# Designing a minibinder against MraZ

The target is the transcriptional regulator MraZ from Rhodospirillales.

Target sequence: MALFTGTFENKVDQKGRVSLPADYRDLLSDNGNRSFYIFPSPNADCLEACDETFMQRVADSIEEQAAMFSEEEQGLSYIISNARRVSYDSTGRFVLPAEFADYAGISNLAVFVGMAARFQIWQPDAHKASLPDRRNQARGLTLKLKRPGADQ

Its site spans helices, strands and loops, mixing nonpolar side chains (Phe39, Pro42, Phe54, Leu76, Ile79) with charged ones (Glu48, Arg57, Glu72, Arg118). The binder has 63 residues and meets the site with two helices.

Starting binder: HLSKKEKRDRLYIAWNAFWAAYDIYLEAERRAEEDGDDGEELEAAERLFYEAAKDFFEALRSQ

Predicted starting complex, target first:
Amino acid sequence: MALFTGTFENKVDQKGRVSLPADYRDLLSDNGNRSFYIFPSPNADCLEACDETFMQRVADSIEEQAAMFSEEEQGLSYIISNARRVSYDSTGRFVLPAEFADYAGISNLAVFVGMAARFQIWQPDAHKASLPDRRNQARGLTLKLKRPGADQ
Amino acid sequence: HLSKKEKRDRLYIAWNAFWAAYDIYLEAERRAEEDGDDGEELEAAERLFYEAAKDFFEALRSQ
């Protein structure tokens, strides 16, 4: 299971090429297929990125739901319909699709943010602008954690 | 009566709950493989994942 952590900033060249953080490249390469998936974040001005394992489970779940639960397939369909598979080379360089760069406002710098089972790709200023909301939510979570118990 | 901000907050919560359900699903699979547990925990985690996906879609549609 991939565990994406940390925050990294890398340059994006004029053709949209950018390097994965070395740690992320290593996490993604365990299946011998140098690829991962990118899609627009549904709730932020960034891109979501995930591995093949997650995407395969989404795809398998849609097939199972289509047989049993037509309503629930709609949520997973957002991910499948908007995701693009991108390939990276042996040094971790990939081409960020222009439509995704435009969505996130990325031009010459990209920030990679680990989110455990996934990571995000941000324009640096947009990432900085998002930090106050995340700190407020973490403070709320910290107050719950001072009282041991369920997350309910 | 929900404001645009409140709708975005609900989407944020549903999206994070979806990823939390995925983490629970992965952990249930790991335990089933390592501990030889029956399928009850794994089946419950799978249902939670499907329900979280549905909740995410409902929140997305309400935007």

All structures and outcomes here come from computational prediction, and none is measured. Each mutant is made from, and compared with, the incumbent, the best design so far. Replacements always refer to the binder.

## 1. Tyr22Leu + Phe57Asn

Tyr22, in helix 1, packs against the target's Phe54, Arg57 and Ala117; Phe57, in helix 2, against its Gln74 and Gly75. The pair is expected to weaken the complex and is dropped.

The binder shifts. Leu22 touches the target's Phe54 and Leu76, while Asn57 keeps Gln74 and hydrogen-bonds to the Glu71 backbone. Losing either ring's broad surface could explain the setback.

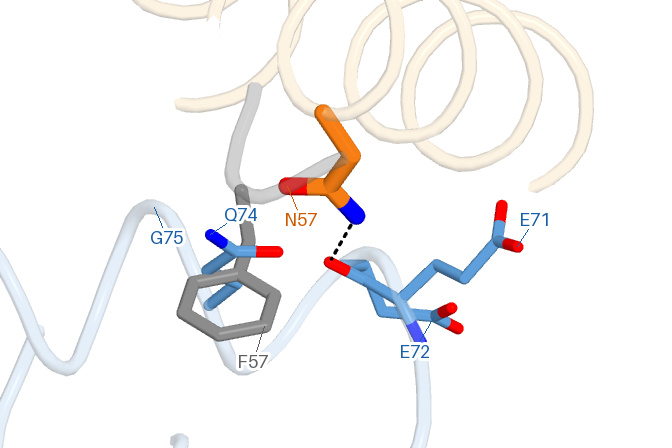
Phe57Asn beside the target's Glu71, Glu72, Gln74 and Gly75, with the old side chain gray, the new one orange and target residues blue. Here and below, any dashes link polar atoms that lie close in one sampled model; the description keeps to bonds found in a majority of the models.

## 2. Tyr12Met + Phe18Trp

In helix 1, Tyr12 touches the target's Gln137, and Phe18 its Phe54, Leu76 and Ile79. Should the binder carry both replacements, its predicted affinity falls, so the incumbent stays.

Met12 adds the target's Asn43, but Trp18 loses Phe54. The larger ring may fit this nonpolar patch less well, though either replacement could be responsible.

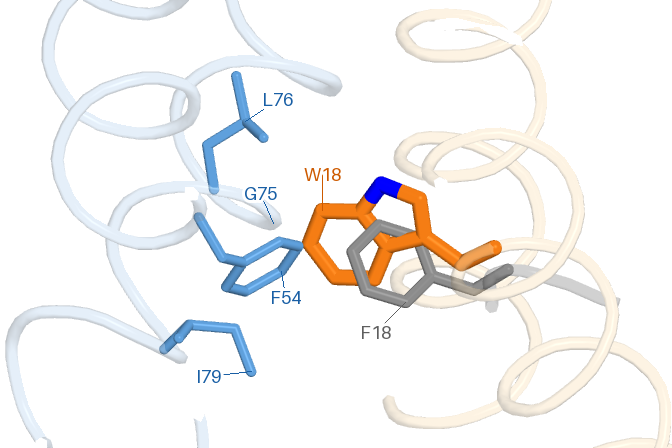
Phe18Trp with the target's Phe54, Gly75, Leu76 and Ile79.

## 3. Phe57Tyr + Leu60Lys

Near the end of helix 2, Phe57 rests on the target's Gln74 and Gly75, and Leu60 on its Tyr78. Modelled binding after the change is about the same, and it is not adopted.

Tyr57 retains only Gln74, while Lys60 lies against the target's Pro42 and Tyr78. Lysine's hydrocarbon stem can plausibly stand in for leucine.

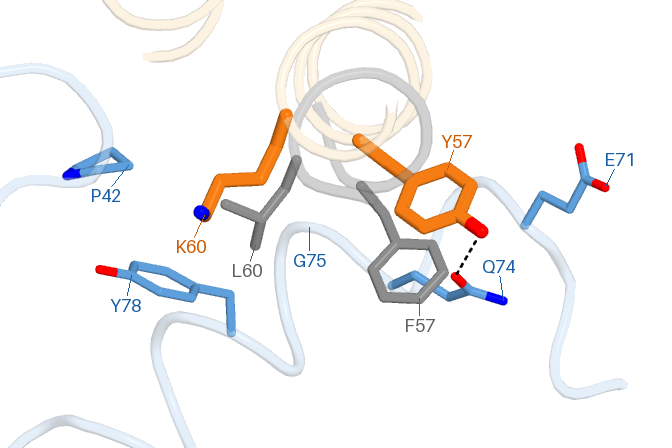
Phe57Tyr + Leu60Lys with the target's Pro42, Gln74, Gly75 and Tyr78.

## 4. Ala53Arg

Ala53, in helix 2, sits against the target's Leu76. The computed verdict on arginine here is strongly unfavorable, and alanine stays.

No reliable binding arrangement emerges. A long, charged side chain probably cannot fit where a methyl group meets a nonpolar surface.

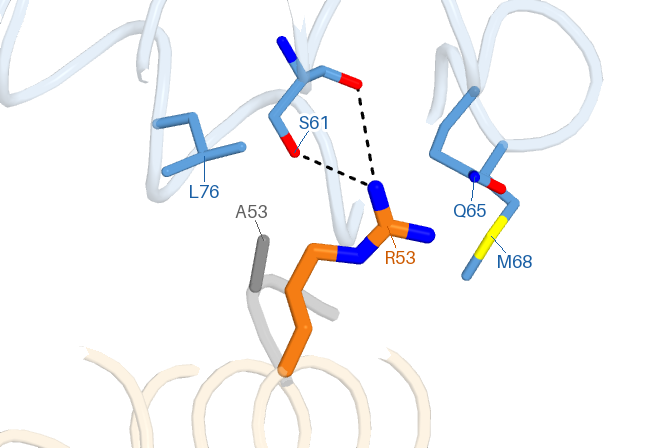
Ala53Arg near the target's Ser61, Gln65, Met68 and Leu76.

## 5. Glu46Arg + Phe56Arg

In helix 2, Glu46 lies near the target's like-charged Glu64, and Phe56 covers its Pro42 and Gly75. The prediction flags a possible large loss of affinity, and the mutant is discarded.

The binder's position becomes uncertain. Arg46 could in principle relieve repulsion, so trading the ring at 56 for a charge is the likelier culprit, although neither is tested alone.

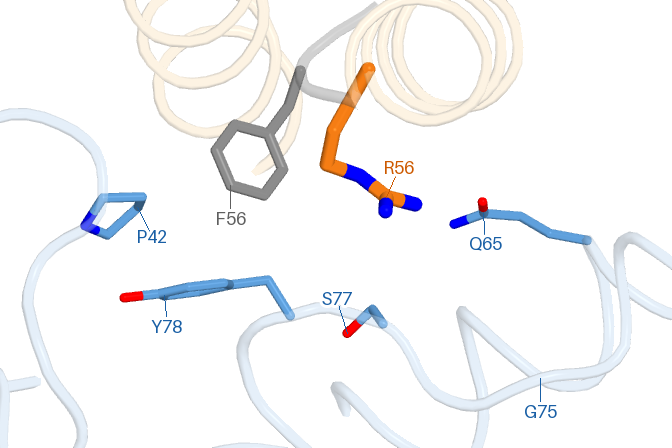
Phe56Arg with the target's Pro42, Gly75 and Tyr78.

## 6. Phe49Leu

Phe49, in helix 2, only grazes the target's Ser61. With leucine here, the binder is predicted to hold the target far more loosely, so phenylalanine remains.

The model finds no convincing placement. So faint a contact does not explain this; the ring may help support the binder's own helices.

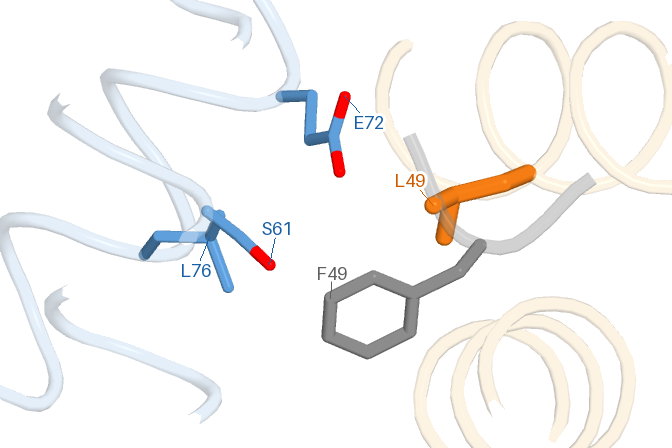
Phe49Leu near the target's Ser61, Glu72 and Leu76.

## 7. Leu11Ile + Phe18His

In helix 1, Leu11 touches the target's Asn43, and Phe18 its Phe54, Leu76 and Ile79. These replacements are expected to weaken the complex greatly and are set aside.

No trustworthy complex results. Polar histidine probably suits the nonpolar patch poorly, but isoleucine, less favorable in helices than leucine, may contribute.

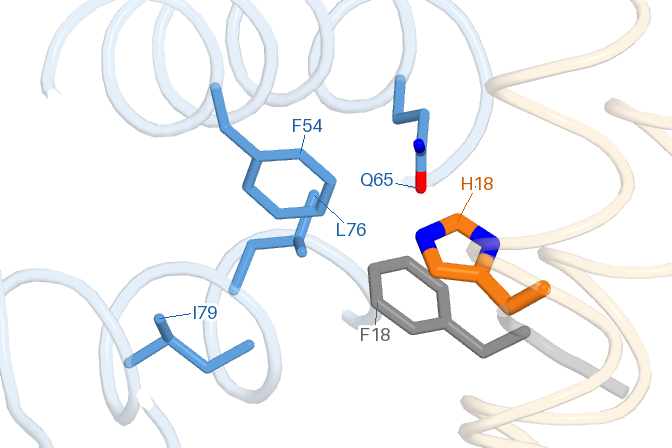
Phe18His with the target's Phe54, Leu76 and Ile79.

## 8. Asn16Tyr + Leu60Lys

Asn16, in helix 1, brushes the target's Arg118, while Leu60 leans on its Tyr78. With both replaced, predicted affinity falls sharply, and the incumbent stands.

The binder cannot be placed with confidence. Since Leu60Lys was tolerated in mutant 3, suspicion falls on Tyr16, which may be too bulky.

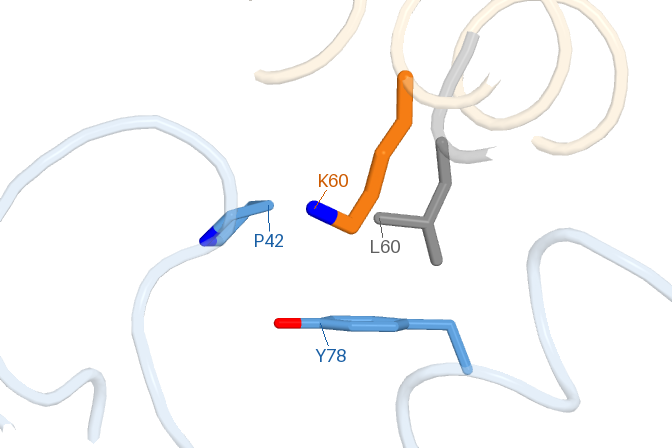
Leu60Lys beside the target's Pro42 and Tyr78.

## 9. Tyr25Glu

Tyr25, in helix 1, makes only glancing contact with the target's Arg57. Predicted binding after Tyr25Glu is stronger, and this mutant becomes the incumbent.

Glu25 forms a salt bridge with Arg57, taking over from the binder's Glu29, so position 25 may simply be a better place for the acid. Elsewhere, the binder's Asn16 gains a hydrogen bond to the target's Arg118.

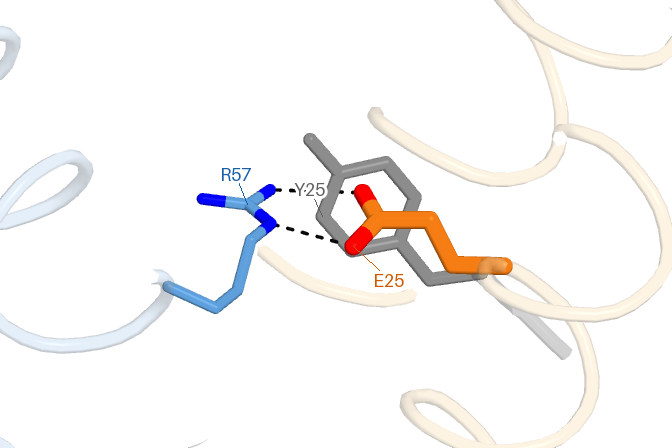
Tyr25Glu beside the target's Arg57.

## 10. Phe18Tyr + Phe49Lys

Phe18 occupies the target's nonpolar patch around Leu76, and Phe49 now packs against its Arg57. The computed call on this pair is strongly unfavorable, and neither is kept.

No dependable binding mode appears. Tyr18 could bury a hydroxyl, and Lys49 would bring positive charge toward an arginine. Still, uncharged leucine also fared badly at 49, so losing that ring may be enough.

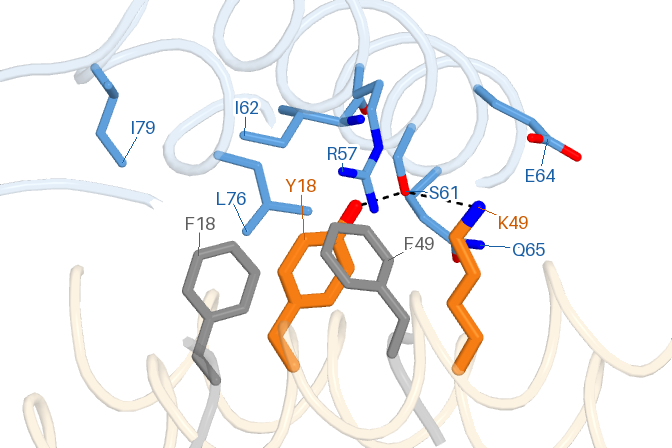
Phe18Tyr + Phe49Lys with the target's Arg57, Ser61, Leu76 and Ile79.

## 11. Trp15Phe

Trp15, in helix 1, nestles among the target's Phe39, Pro42, Glu48 and Ile79 and hydrogen-bonds to Glu48. The model flags a possible affinity loss, so tryptophan stays.

Phe15 loses the hydrogen bond and the reach to Ile79. The site appears to use both the size of tryptophan and its ring NH.

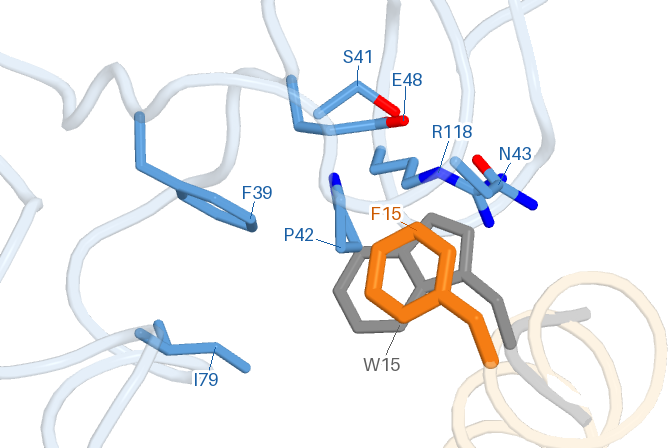
Trp15Phe with the target's Phe39, Pro42, Glu48 and Ile79.

## 12. Leu26Gln + Asp35Glu

In helix 1, Leu26 touches the target's Met1, while Asp35 has no stable partner on the target. The mutant is predicted to bind more tightly and becomes the incumbent.

Gln26 still touches Met1, and Glu35 remains unengaged, so the contacts do not explain the gain. Glutamate's greater preference for helices is one possibility.

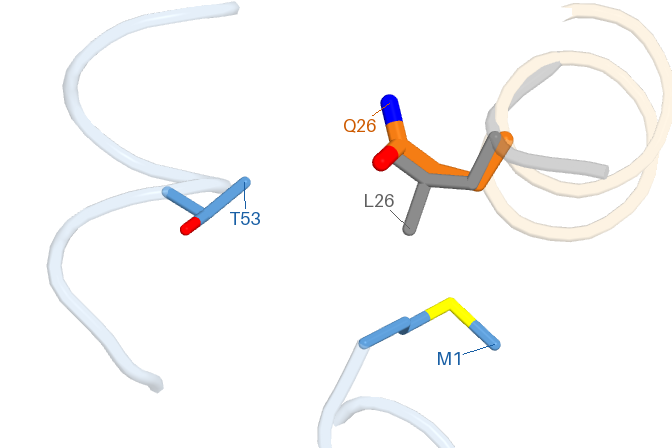
Leu26Gln near the target's Met1 and Thr53.

## 13. Tyr12Thr + Trp19Ser

In helix 1, Tyr12 lies against the target's Asn43 and Gln137, and Trp19 against its Phe54, Ala117 and Arg118. The pair is expected to weaken the complex and is not retained.

Thr12 hydrogen-bonds to Asn43 and Ser19 to Arg118, but the binder moves, and its Phe18 leaves the target's Phe54, Leu76 and Ile79. Small polar groups apparently cannot make up for the lost aromatic packing.

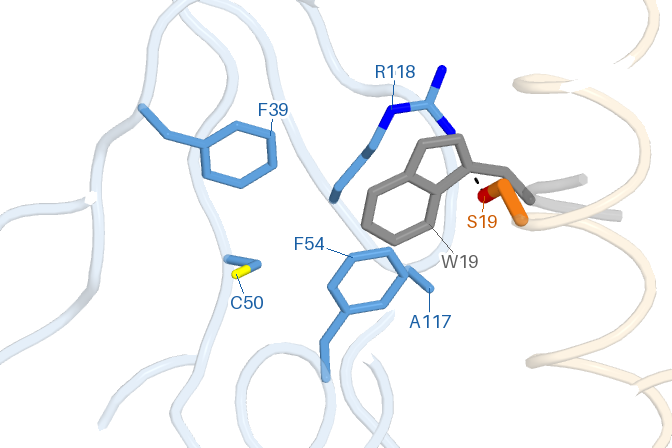
Trp19Ser with the target's Phe54, Ala117 and Arg118.

## 14. Asp23Leu + Tyr50Asp

Asp23, in helix 1, touches the target's Met1; Tyr50, in helix 2, packs against its Ser61 and hydrogen-bonds to its Glu64. With both replacements, predicted affinity rises, giving a new incumbent.

Leu23 reaches the target's Ala117 as well as Met1, while Asp50 only skims Arg57, Ser61 and Glu73. Leucine plausibly suits those nonpolar neighbors better than an acid, but the two effects cannot be separated.

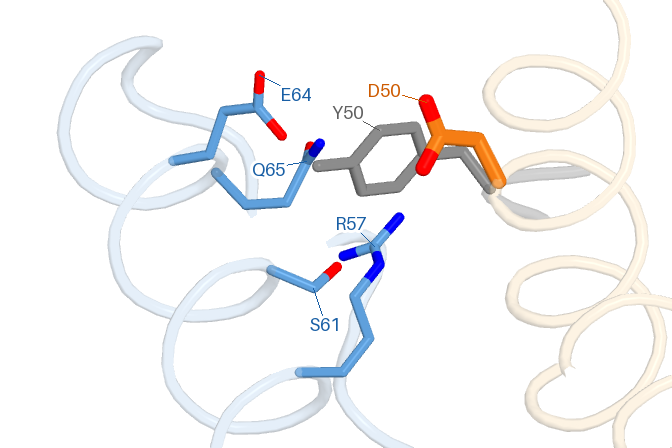
Tyr50Asp near the target's Arg57, Ser61, Glu64 and Gln65.

## 15. Ile13Asp + Trp15Phe

Ile13, in helix 1, rests on the target's Gly140 and Lys144, and Trp15 hydrogen-bonds to its Glu48 beside Ile79. Modelled binding after the change is weaker, and the incumbent holds.

Phe15 gives up that bond and Ile79. Asp13 finds no lasting partner, and other binder contacts with the target's Leu141, Lys144 and Leu145 disappear. Trp15Phe was unfavorable alone, so the share owed to Asp13 is unclear.

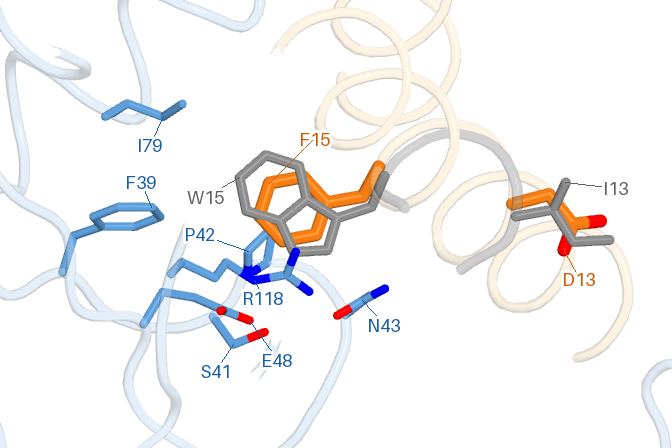
Ile13Asp + Trp15Phe with the target's Phe39, Pro42, Glu48 and Ile79.

## 16. Trp15Phe + Tyr22Phe

Trp15 hydrogen-bonds to the target's Glu48, and Tyr22 now does so to the backbone of its Phe54, while both rings pack into the site. The computed assessment is strongly unfavorable, and the pair is dropped.

Both hydrogen bonds vanish, and Phe15 again misses Ile79, although Phe22 keeps its packing and adds the target's Thr53. The setback exceeds that of Trp15Phe alone on an earlier incumbent, suggesting that the Tyr22 hydroxyl matters.

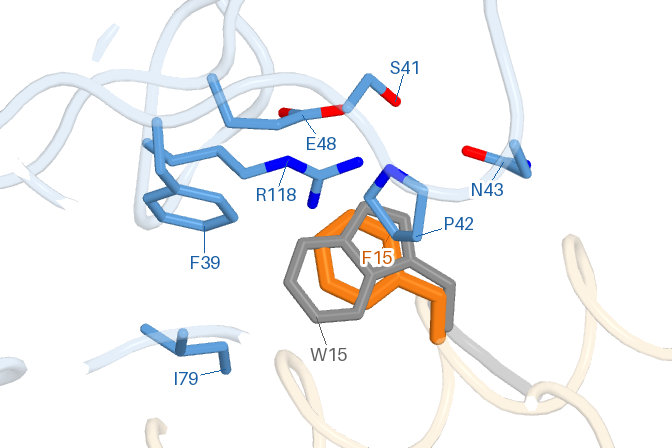
Trp15Phe among the target's Phe39, Pro42, Glu48 and Ile79.

## 17. Tyr12Asn + Ala17Asn

In helix 1, Tyr12 touches the target's Asn43 and Gln137 and hydrogen-bonds to its Arg134 backbone; Ala17 touches its Lys144. The prediction points to little or no change in affinity, so the incumbent stays.

Asn12 hydrogen-bonds to Asn43, Asn17 makes no steady contact, and the binder's Asn16 loses the target's Arg118 and Leu141. These contacts may be dispensable, or the new bond may compensate.

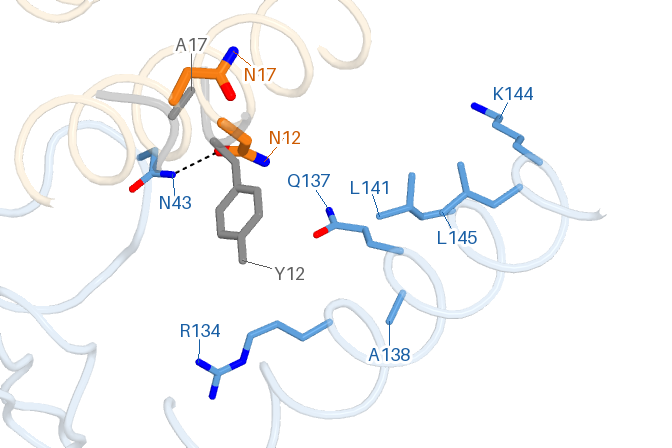
Tyr12Asn + Ala17Asn with the target's Asn43, Arg134, Gln137 and Lys144.

## The final design

The best design is mutant 14, carrying Asp23Leu + Tyr25Glu + Leu26Gln + Asp35Glu + Tyr50Asp. It is predicted to bind far better than the start, with a confidently modelled interface.

Final binder: HLSKKEKRDRLYIAWNAFWAAYLIEQEAERRAEEEGDDGEELEAAERLFDEAAKDFFEALRSQ

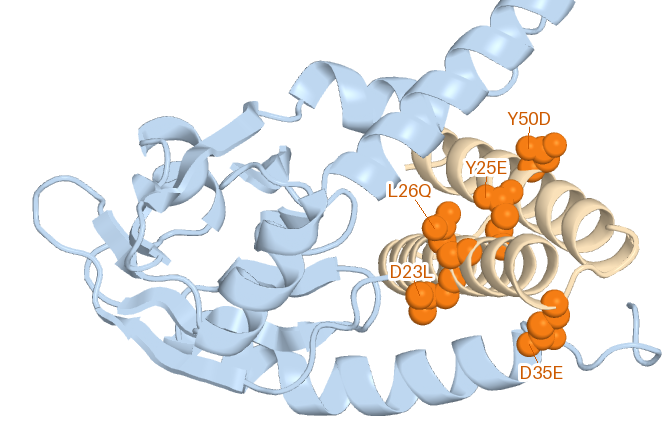
The final complex, with the target pale blue, the binder pale orange and side chains that differ from the start as orange spheres.

## What MraZ wants from a binder

The predictions favor an aromatic face on helix 1. Trp15 supplies bulk and a hydrogen bond to the target's Glu48. On evidence from paired replacements, they also favor Phe18 against the target's Phe54 and Leu76, Trp19 against its Ala117 and Arg118, and Tyr22 bonded to its Phe54 backbone.

On helix 2, they favor Phe49, a small residue at 53 facing the target's Leu76, and probably rings at 56 and 57 near its Gly75. Further along helix 1, Glu25 pairs well with the target's Arg57, and a nonpolar residue at 23 appears to suit its Met1 and Ala117. Binder positions 12, 50 and 60 look more permissive.

The predictions argue against shrinking the central aromatics, removing their hydrogen-bonding groups, or putting arginine at 53. Polar or larger rings at 18, bulk at 16 and charge at 56 are also suspect, though each is tested only alongside another replacement.